The target is the Polymerase beta nucleotidyltransferase domain-containing protein from Halobacteroidaceae.

Target sequence: MELKADKLITPDEISIVVNRLLTAYHPNTKSIYLFGSYAWGNPNEDSDLDIMVVLKEAQQNPHKRVVKGYKALRGIMTPTDLIVYTEEEYKKLLKDEFSLCNHIVKEGKKLYEC

Starting minibinder sequence: QPPFAKTRRALRSYHIFAILEYFEKKANEAGIPFTMELYNASLDLLEAMSEEEIMALVEEAMQ

Predicted structure:
Amino acid sequence: MELKADKLITPDEISIVVNRLLTAYHPNTKSIYLFGSYAWGNPNEDSDLDIMVVLKEAQQNPHKRVVKGYKALRGIMTPTDLIVYTEEEYKKLLKDEFSLCNHIVKEGKKLYEC
Amino acid sequence: QPPFAKTRRALRSYHIFAILEYFEKKANEAGIPFTMELYNASLDLLEAMSEEEIMALVEEAMQ
């Protein structure tokens, strides 16, 4: 079984992903952003869903924070590329106008904010 | 491609996505289907690893 999408990802599937992540990180989620082709336009059948989660605090080491998110998406056939930053990391990255984080905030779509 | 194609490549600097792709590649090379069960077992394995183990695995995956 491949992890790639076989079809365009629907708004309902995006909502399920967001809700799973909110539940998994509760009450530590500051914001969730959609980025990549689904936010910027022009996705295709091979496009992954691209999600950035901003957490209020670091509660685990970096890879475990990310794995927690991937585990929350178990059973969903929506392949998702997940980025997880703490608010501290996010604010530092925002200062760099060429950072990925800056791009996501400017060009992406905020799906959740506490 | 948009200018932020380079930015999308930088997104993959997060180790977990790269490692999962690497595990799928190795499974396919061995003729083993990368099923949802194997994917879930991979997540459990990664969760149990130390940061040092993850960094070593990232290095291997990026070769």
């Amino acid at each position: 079984m491949e992890l790639k999408a076989d079809k365009l990802i629907t708004p309902d599937e995006i909502s399920i992903v967001v809700n799973r992540l909110l539940t998994a990180y509760h009450p530590n989620t500051k914001s969730i952003y959609l980025f990549g082709s689904y936010a910027w336009g022009n996705p295709n059948e091979d496009s992954d869903l691209d999600i950035m989660v901003v957490l209020k605090e670091a509660q685990q080491n970096p890879h475990k924070r990310v794995v927690k998110g991937y585990k929350a998406l178990r059973g969903i056939m929506t392949p998702t590329d997940l980025i997880v930053y703490t608010e501290e990391e996010y604010k530092k990255l925002l200062k760099d106008e060429f950072s990925l984080c800056n791009h996501i905030v400017k060009e992406g779509k905020k799906l959740y904010e506490c | 491609q948009p200018p932020f194609a380079k930015t999308r490549r930088a997104l993959r600097s997060y180790h977990i996505f790269a490692i999962l792709e690497y595990f799928e590649k190795k499974a396919n090379e061995a003729g083993i289907p990368f099923t949802m069960e194997l994917y879930n077992a991979s997540l459990d394995l990664l969760e149990a690893m130390s940061e040092e183990e993850i960094m070593a695995l990232v290095e291997e995956a990026m070769q």

Every structure and every effect on binding described here is predicted by computation, not measured.

What happens when the binder takes p.Thr7Glu and p.Glu51Asp together? Thr7, in its first helix, grazes target Leu100. Glu51, in its fourth, rests against target Asn61 and His63 and hydrogen-bonds to the histidine's backbone and side chain.

Result: Predicted binding is much weaker, and the starting sequence remains the working design. The mutant cannot be placed reliably on the target, and neither edit can be blamed individually.

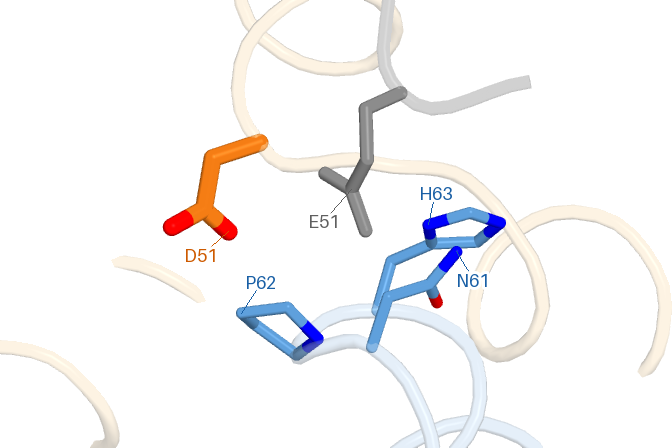
The p.Glu51Asp edit, overlaid on the earlier pose, with the old side chain gray, the new one orange, and target Asn61, Pro62 and His63 blue. Throughout, dashed lines are the polar contacts of just the one model drawn; the discussion ignores those that don't recur across predictions.

What does p.Asp44Glu do? Asp44, in the binder's third helix, forms a salt bridge with target Lys71.

Result: Predicted affinity decreases sharply, and no dependable bound structure emerges. Glutamate keeps the charge but adds a methylene group, so this site may be sensitive to reach.

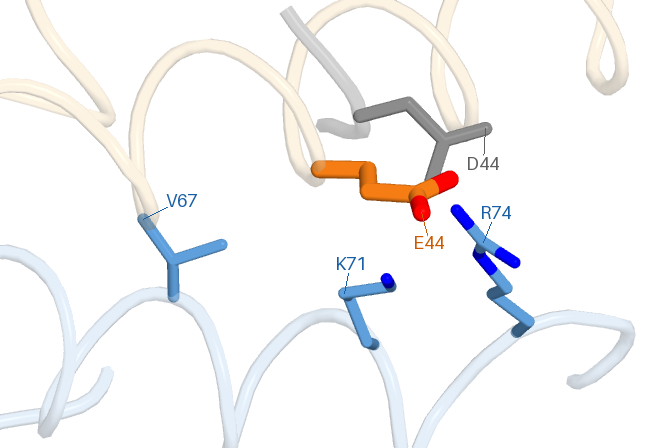
The p.Asp44Glu edit, overlaid on the earlier pose, near target Val67, Lys71 and Arg74.

How does p.Phe34Ser fare? Phe34 lies in a binder loop and only brushes target Met1.

Result: The mutant has weaker predicted binding and an uncertain placement. So faint a contact explains little; perhaps the aromatic ring supports the binder's own fold.

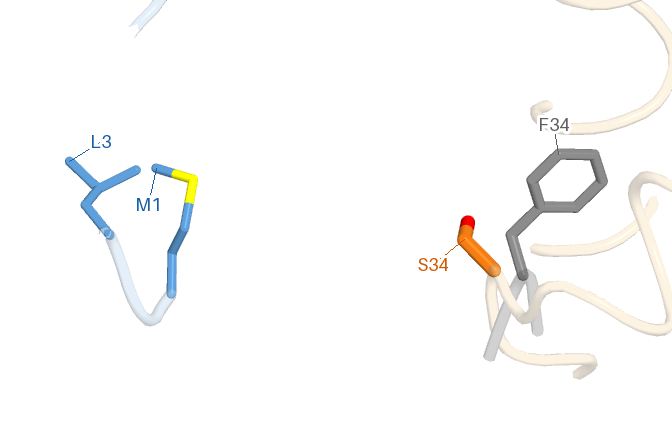
The p.Phe34Ser edit beside target Met1 and Leu3.

What follows from p.Ile16Tyr? Ile16, in the binder's second helix, nestles against target Val66, Val67 and Tyr70.

Result: There is a large decrease in predicted affinity, with no trustworthy pose. Tyrosine is probably too bulky for the space against this nonpolar face of the target helix.

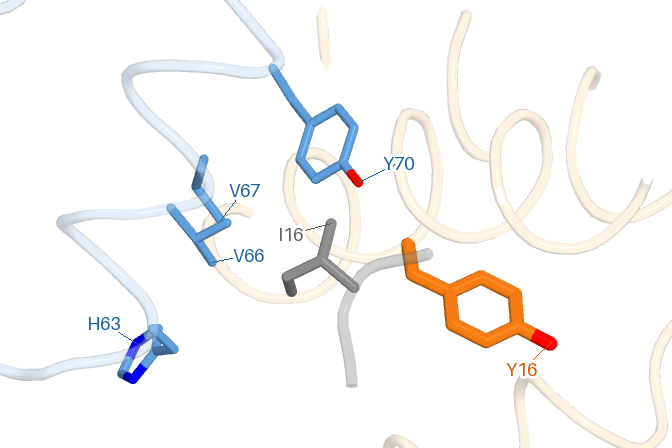
The p.Ile16Tyr edit among target His63, Val66, Val67 and Tyr70.

What does reversing a charge with p.Glu24Arg do? Glu24, in the binder's second helix, makes glancing contact with target Met1, Glu2 and Leu3.

Result: Predicted binding is much stronger, and this mutant becomes the working design. Arg24 lies against target Glu2 and forms a salt bridge with it, plausibly turning repulsion into attraction. Elsewhere, binder Ser13 gains a backbone hydrogen bond to target Tyr70, while binder Tyr14 leaves target Ile83.

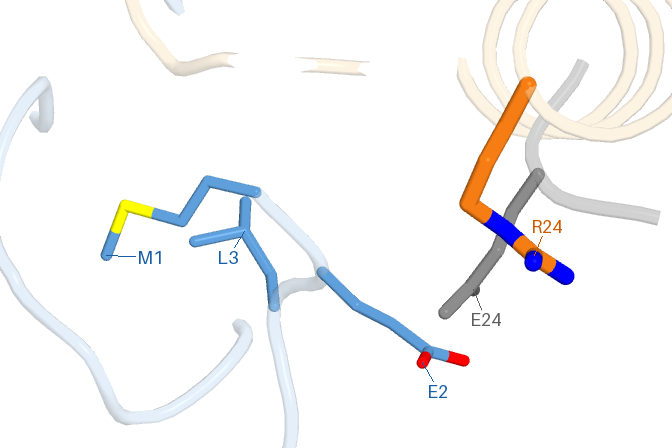
The p.Glu24Arg edit beside target Met1, Glu2 and Leu3.

How does the working design respond to p.Phe17Leu? Phe17, in its second helix, just reaches target Tyr70.

Result: Predicted affinity decreases greatly. Leu17 only skims target Tyr70 and Asp81, and the binder shifts. Its Arg9 gains a salt bridge to target Glu89, but its Thr7 leaves target Leu100 and its Arg8 loses bridges to target Asp50 and Asp81. In this sequence, the ring may help set the binder's orientation.

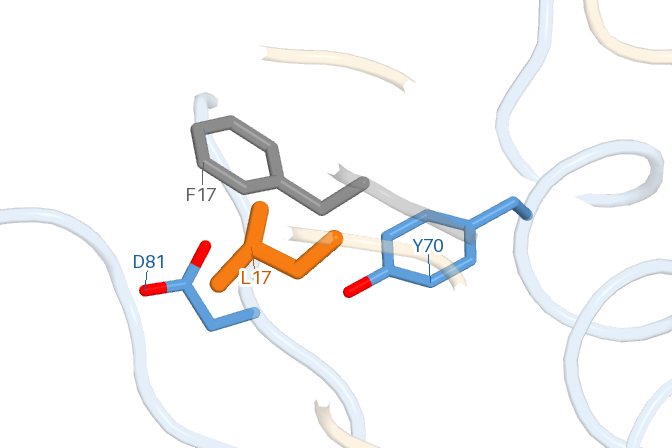
The p.Phe17Leu edit near target Tyr70 and Asp81.

What does p.Glu51Asp do alone? In the working design, Glu51 hydrogen-bonds to target His63.

Result: Binding is predicted to be weaker. Asp51 still bonds to target His63 and also meets Asn61, so its own contacts do not explain the decline. The cost may lie elsewhere, as binder Ser13 loses its bond to target Tyr70 and binder Arg24 sits less closely against target Glu2.

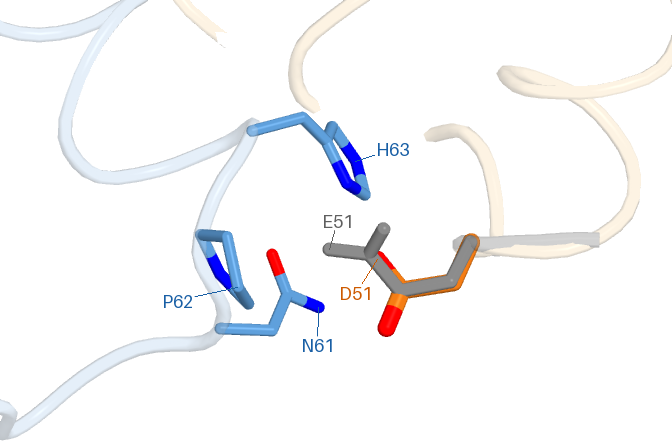
The p.Glu51Asp edit with target Asn61, Pro62 and His63.

What comes of p.Arg12Asp? Arg12, at the start of the binder's second helix, lies against target Pro62, His63 and Val66.

Result: The mutant's predicted binding is far weaker. Asp12 makes no lasting target contact, and the binder moves, separating its Thr7 from target Leu100 and breaking both salt bridges of its Arg8. A short, charged side chain seems poorly suited to covering this largely nonpolar patch.

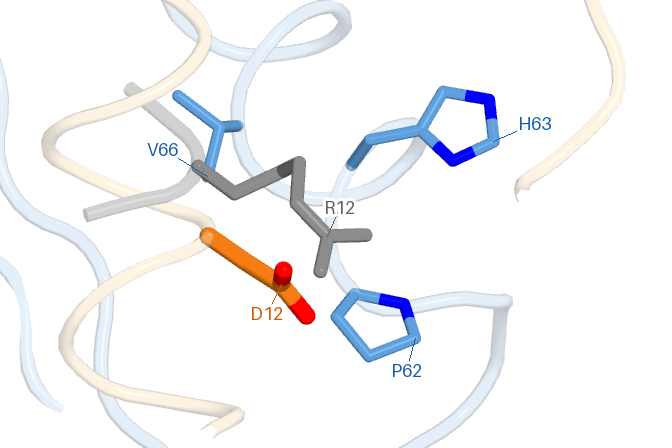
The p.Arg12Asp edit facing target Pro62, His63 and Val66.

Does p.Leu43Val alter predicted binding? Leu43, in the binder's third helix, fits against target Val67, Tyr70 and Lys71.

Result: Predicted affinity decreases steeply, and the binder's position becomes uncertain. Valine is shorter and less favorable in helices, so it may both underfill the site and unsettle the helix.

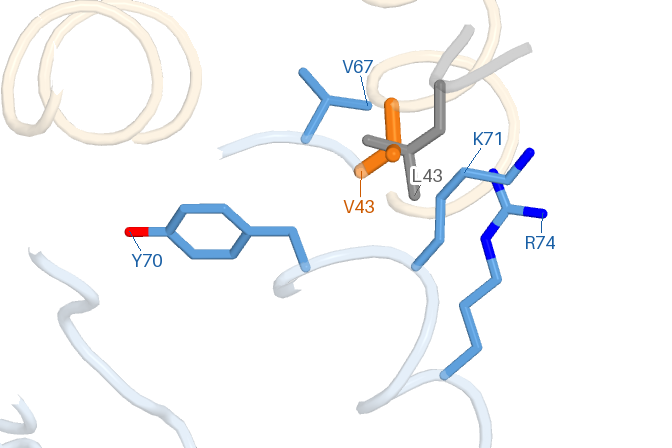
The p.Leu43Val edit among target Val67, Tyr70, Lys71 and Arg74.

What is the effect of p.Glu51Ala? Binder Glu51 offers a hydrogen bond to target His63.

Result: Much weaker binding is predicted, without a reliable model of the complex. Alanine's methyl group cannot hydrogen-bond, which suggests that a polar partner for the target matters here.

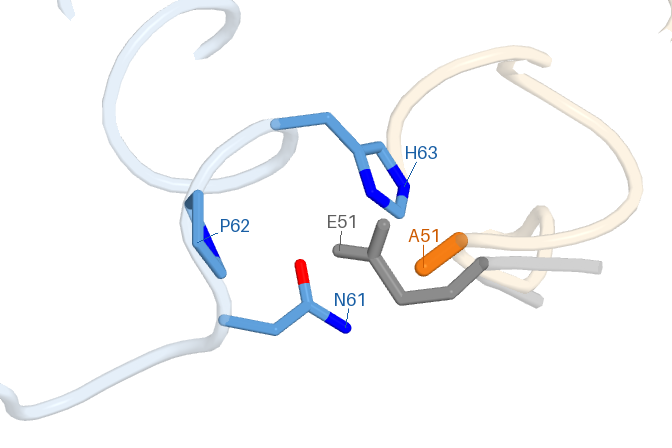
The p.Glu51Ala edit beside target Asn61, Pro62 and His63.

How do p.Thr7Glu and p.Phe17Leu behave together? Binder Thr7 rests on target Leu100, and binder Phe17 lightly contacts target Tyr70.

Result: Predicted affinity increases, and both edits enter the working design. Glu7 lies against target Ser99 and Leu100 and hydrogen-bonds to the latter's backbone, while Leu17 settles onto target Tyr70. Because p.Phe17Leu alone is harmful in the same parent, the reversal traces to p.Thr7Glu, whose bond may hold the binder where leucine fits. The opening mutant also carries Glu7, so its value appears to depend on the surrounding sequence.

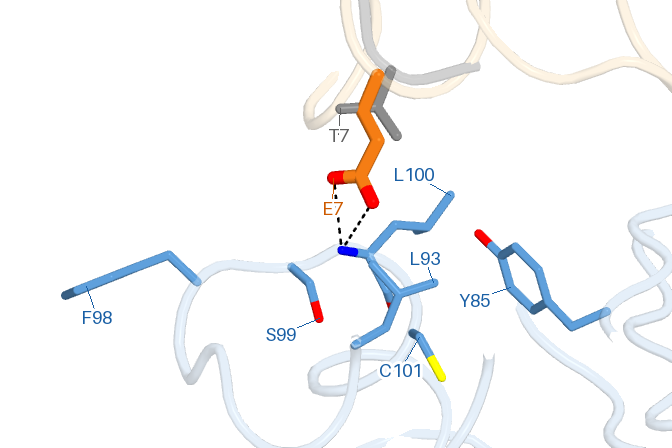
The p.Thr7Glu edit near target Phe98, Ser99, Leu100 and Cys101.

What about p.Glu7Ala with p.Arg12Lys? Binder Glu7 contacts target Ser99 and bonds to the Leu100 backbone, while binder Arg12 covers target Pro62, His63 and Val66.

Result: Predicted binding becomes far weaker, and no convincing pose is found. Losing the glutamate's hydrogen bond is a plausible cause, but the lysine's share cannot be separated out.

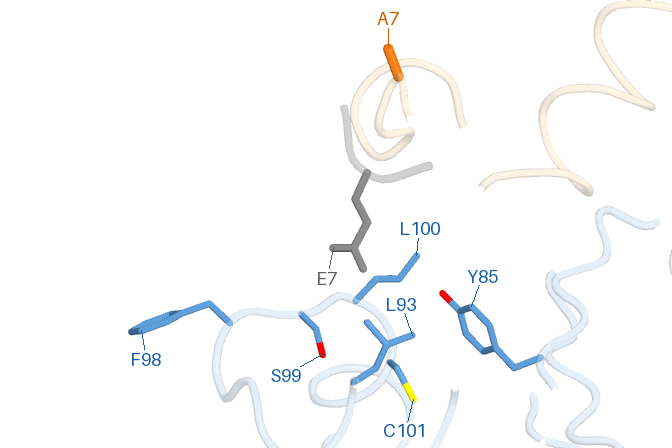
The p.Glu7Ala edit, overlaid on the earlier pose, near target Phe98, Ser99 and Leu100.

What happens with p.Asp44Trp and p.Glu47Trp? Both acids, in the binder's third helix, form salt bridges with target Lys71, and Glu47 also leans on target Val67.

Result: The pair greatly decreases predicted affinity and leaves the bound arrangement unresolved. Tryptophan cannot make either salt bridge, and two large rings may crowd the target helix, though either edit could dominate.

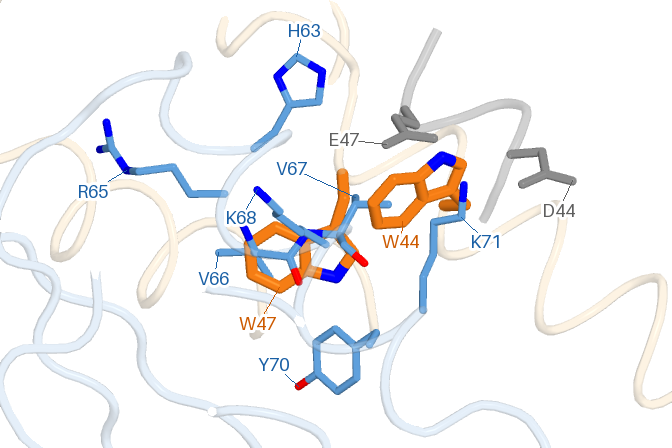
The p.Asp44Trp and p.Glu47Trp edits, overlaid on the earlier pose, along target Val67, Lys68, Tyr70 and Lys71.

How does p.Arg12Pro fare? Binder Arg12 still sits against target Pro62, His63 and Val66.

Result: Predicted binding is stronger, and the edit joins the working design. Pro12 contacts target Pro62 and His63. That histidine gains a hydrogen bond from binder His15 and contact with binder Ile16, though it loses its bond to the backbone of binder Leu46. Proline is often comfortable at the start of a helix, and may stiffen this one while supplying a compact nonpolar surface. A positive charge appears unnecessary here.

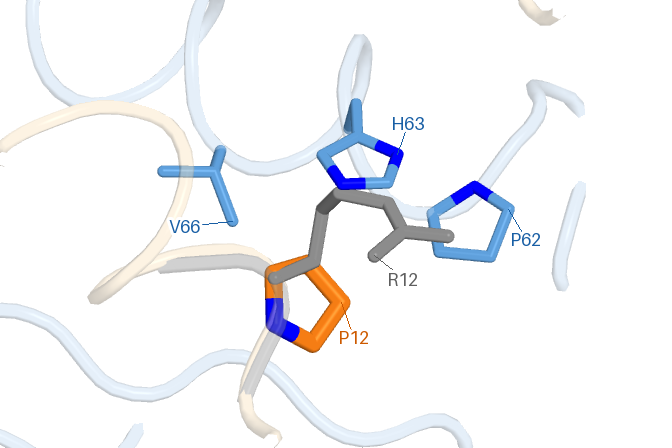
The p.Arg12Pro edit facing target Pro62, His63 and Val66.

What do p.Arg8Ile and p.Leu43Ala do together? Arg8, in the binder's first helix, forms salt bridges with target Asp50 and Asp81 and touches Leu100. Binder Leu43 now contacts target Tyr70, Lys71 and Arg74.

Result: A large decrease in predicted affinity follows. Ile8 retains only target Leu100 and Ala43 only target Lys71, while binder Leu17 loses its hold on target Tyr70. Lost packing at position 43 would agree with the valine mutant, but the missing salt bridges may also contribute.

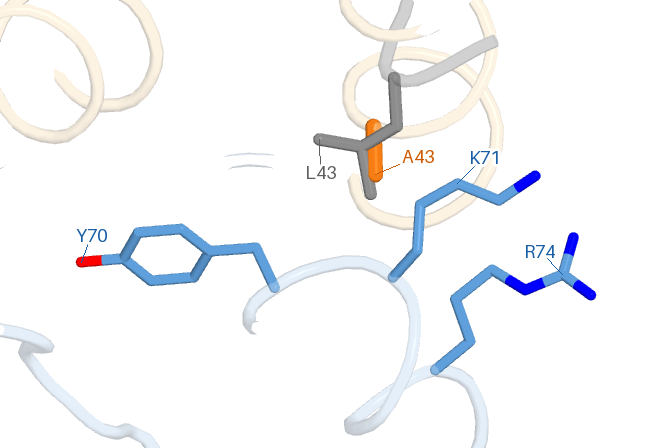
The p.Leu43Ala edit beside target Tyr70, Lys71 and Arg74.

What comes of p.Met55Leu? Met55, in the binder's fourth helix, has only marginal contact with target His63.

Result: Predicted affinity is essentially unchanged, so the working design keeps methionine. Leu55 is just as peripheral, which probably explains the tolerance, although binder Arg8 loses contact with target Asp50 and Leu100.

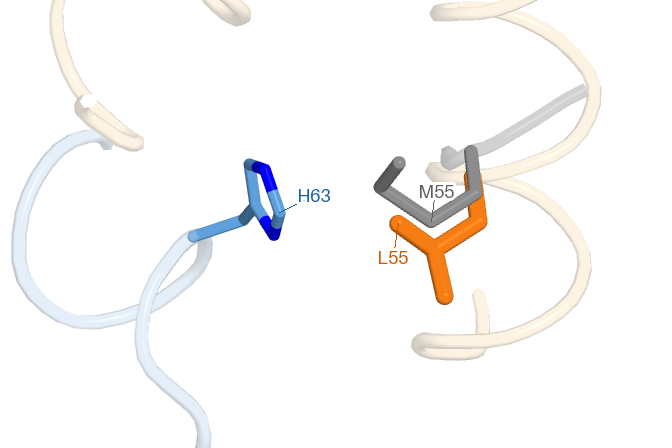
The p.Met55Leu edit near target His63.

How does p.Leu11Asn affect the design? Leu11, in the loop between the binder's first two helices, rests on target Ile83 and Tyr85.

Result: Predicted binding stays about level, and the edit is not kept. Asn11 hydrogen-bonds to target Tyr85, while binder Ser13 and Tyr14 take up contact with target Ile83. These gains may offset the loss of the leucine's packing and of both salt bridges from binder Arg8.

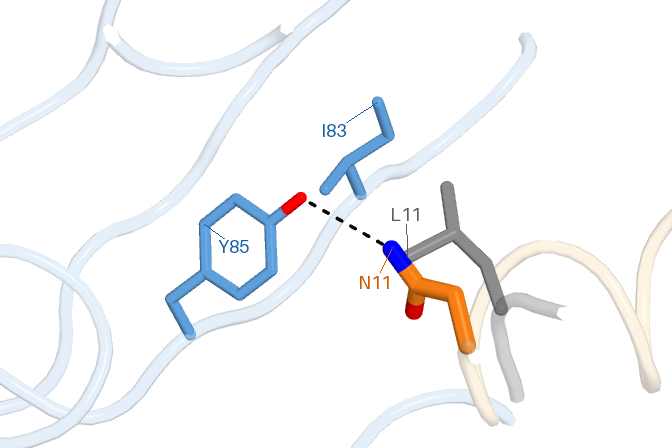
The p.Leu11Asn edit beside target Ile83 and Tyr85.

What follows from p.Phe4Ser with p.Ile16Val? Phe4, in the binder's opening loop, covers target Ser99, Leu100 and His103. Binder Ile16 meets target His63, Val66 and Val67.

Result: This mutant has weaker predicted binding. Ser4 finds no stable partner, Val16 contacts target Val66, Val67 and Tyr70, and binder Arg8 loses its salt bridges. Both edits remove nonpolar surface, a likely cost that cannot be assigned to either alone.

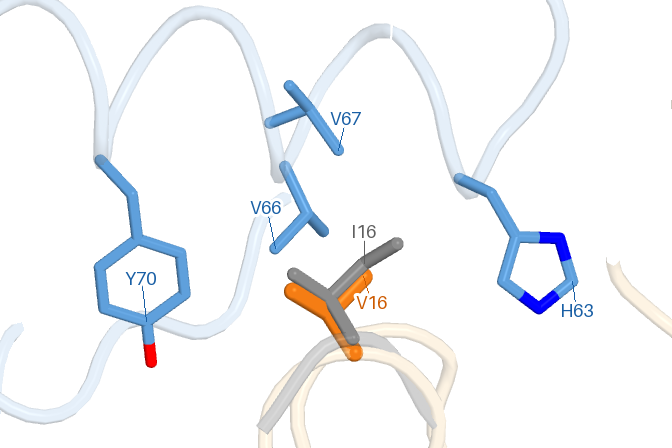
The p.Ile16Val edit among target His63, Val66, Val67 and Tyr70.

What does p.Glu51Asp do in a binder that now carries Glu7, Pro12 and Leu17? Its Glu51 still hydrogen-bonds to target His63.

Result: Predicted affinity holds roughly steady, and the working design retains glutamate. Asp51 contacts and hydrogen-bonds to target Asn61 instead, while binder Ile54 gains contact with target Lys64. The same edit is costly in an earlier background, so the rest of the interface seems to decide whether the shorter acid suffices.

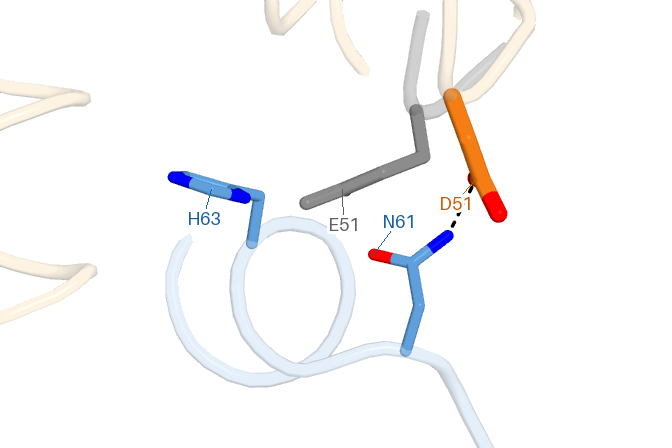
The p.Glu51Asp edit with target Asn61 and His63.

Which design is best overall? It carries p.Thr7Glu, p.Arg12Pro, p.Phe17Leu and p.Glu24Arg, with a confidently modelled interface and much stronger predicted binding than the start.

Final sequence: QPPFAKERRALPSYHILAILEYFRKKANEAGIPFTMELYNASLDLLEAMSEEEIMALVEEAMQ

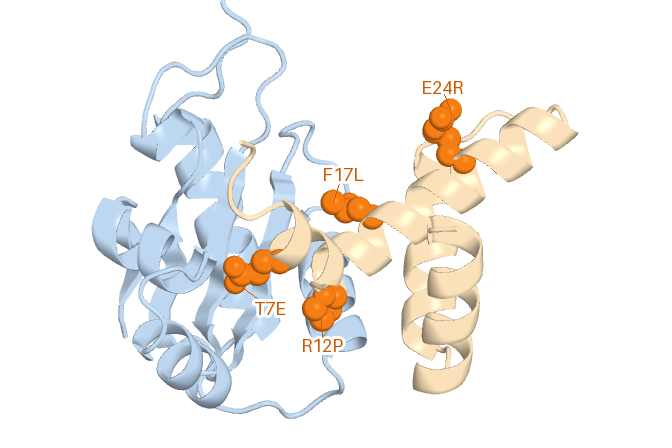
The whole final complex, with the target pale blue, the binder pale orange, and side chains that differ from the start as orange spheres.

What does this target want from a binder? Along the target helix from Pro62 to Lys71, the predictions favor closely fitted nonpolar side chains: binder Pro12, Ile16 and Leu43. Beside them, they favor binder Asp44 and Glu47 facing target Lys71, and a hydrogen-bonding acid at binder position 51, most dependably glutamate, near target His63.

Around target Leu100, the favored arrangement has binder Glu7 bonding to the backbone, with aromatic Phe4 alongside and Arg8 reaching the target's aspartates, although those last two are edited only in pairs. Binder Leu17 is favored only in the company of Glu7. Arginine is preferred to glutamate at binder position 24, though its salt bridge to target Glu2 is not among the final contacts.

The predictions tolerate leucine at binder position 55 and asparagine at 11. They disfavor aspartate at 12, tyrosine at 16, serine at 34, a smaller side chain at 43, a longer acid at 44, paired tryptophans at 44 and 47, and alanine at 51.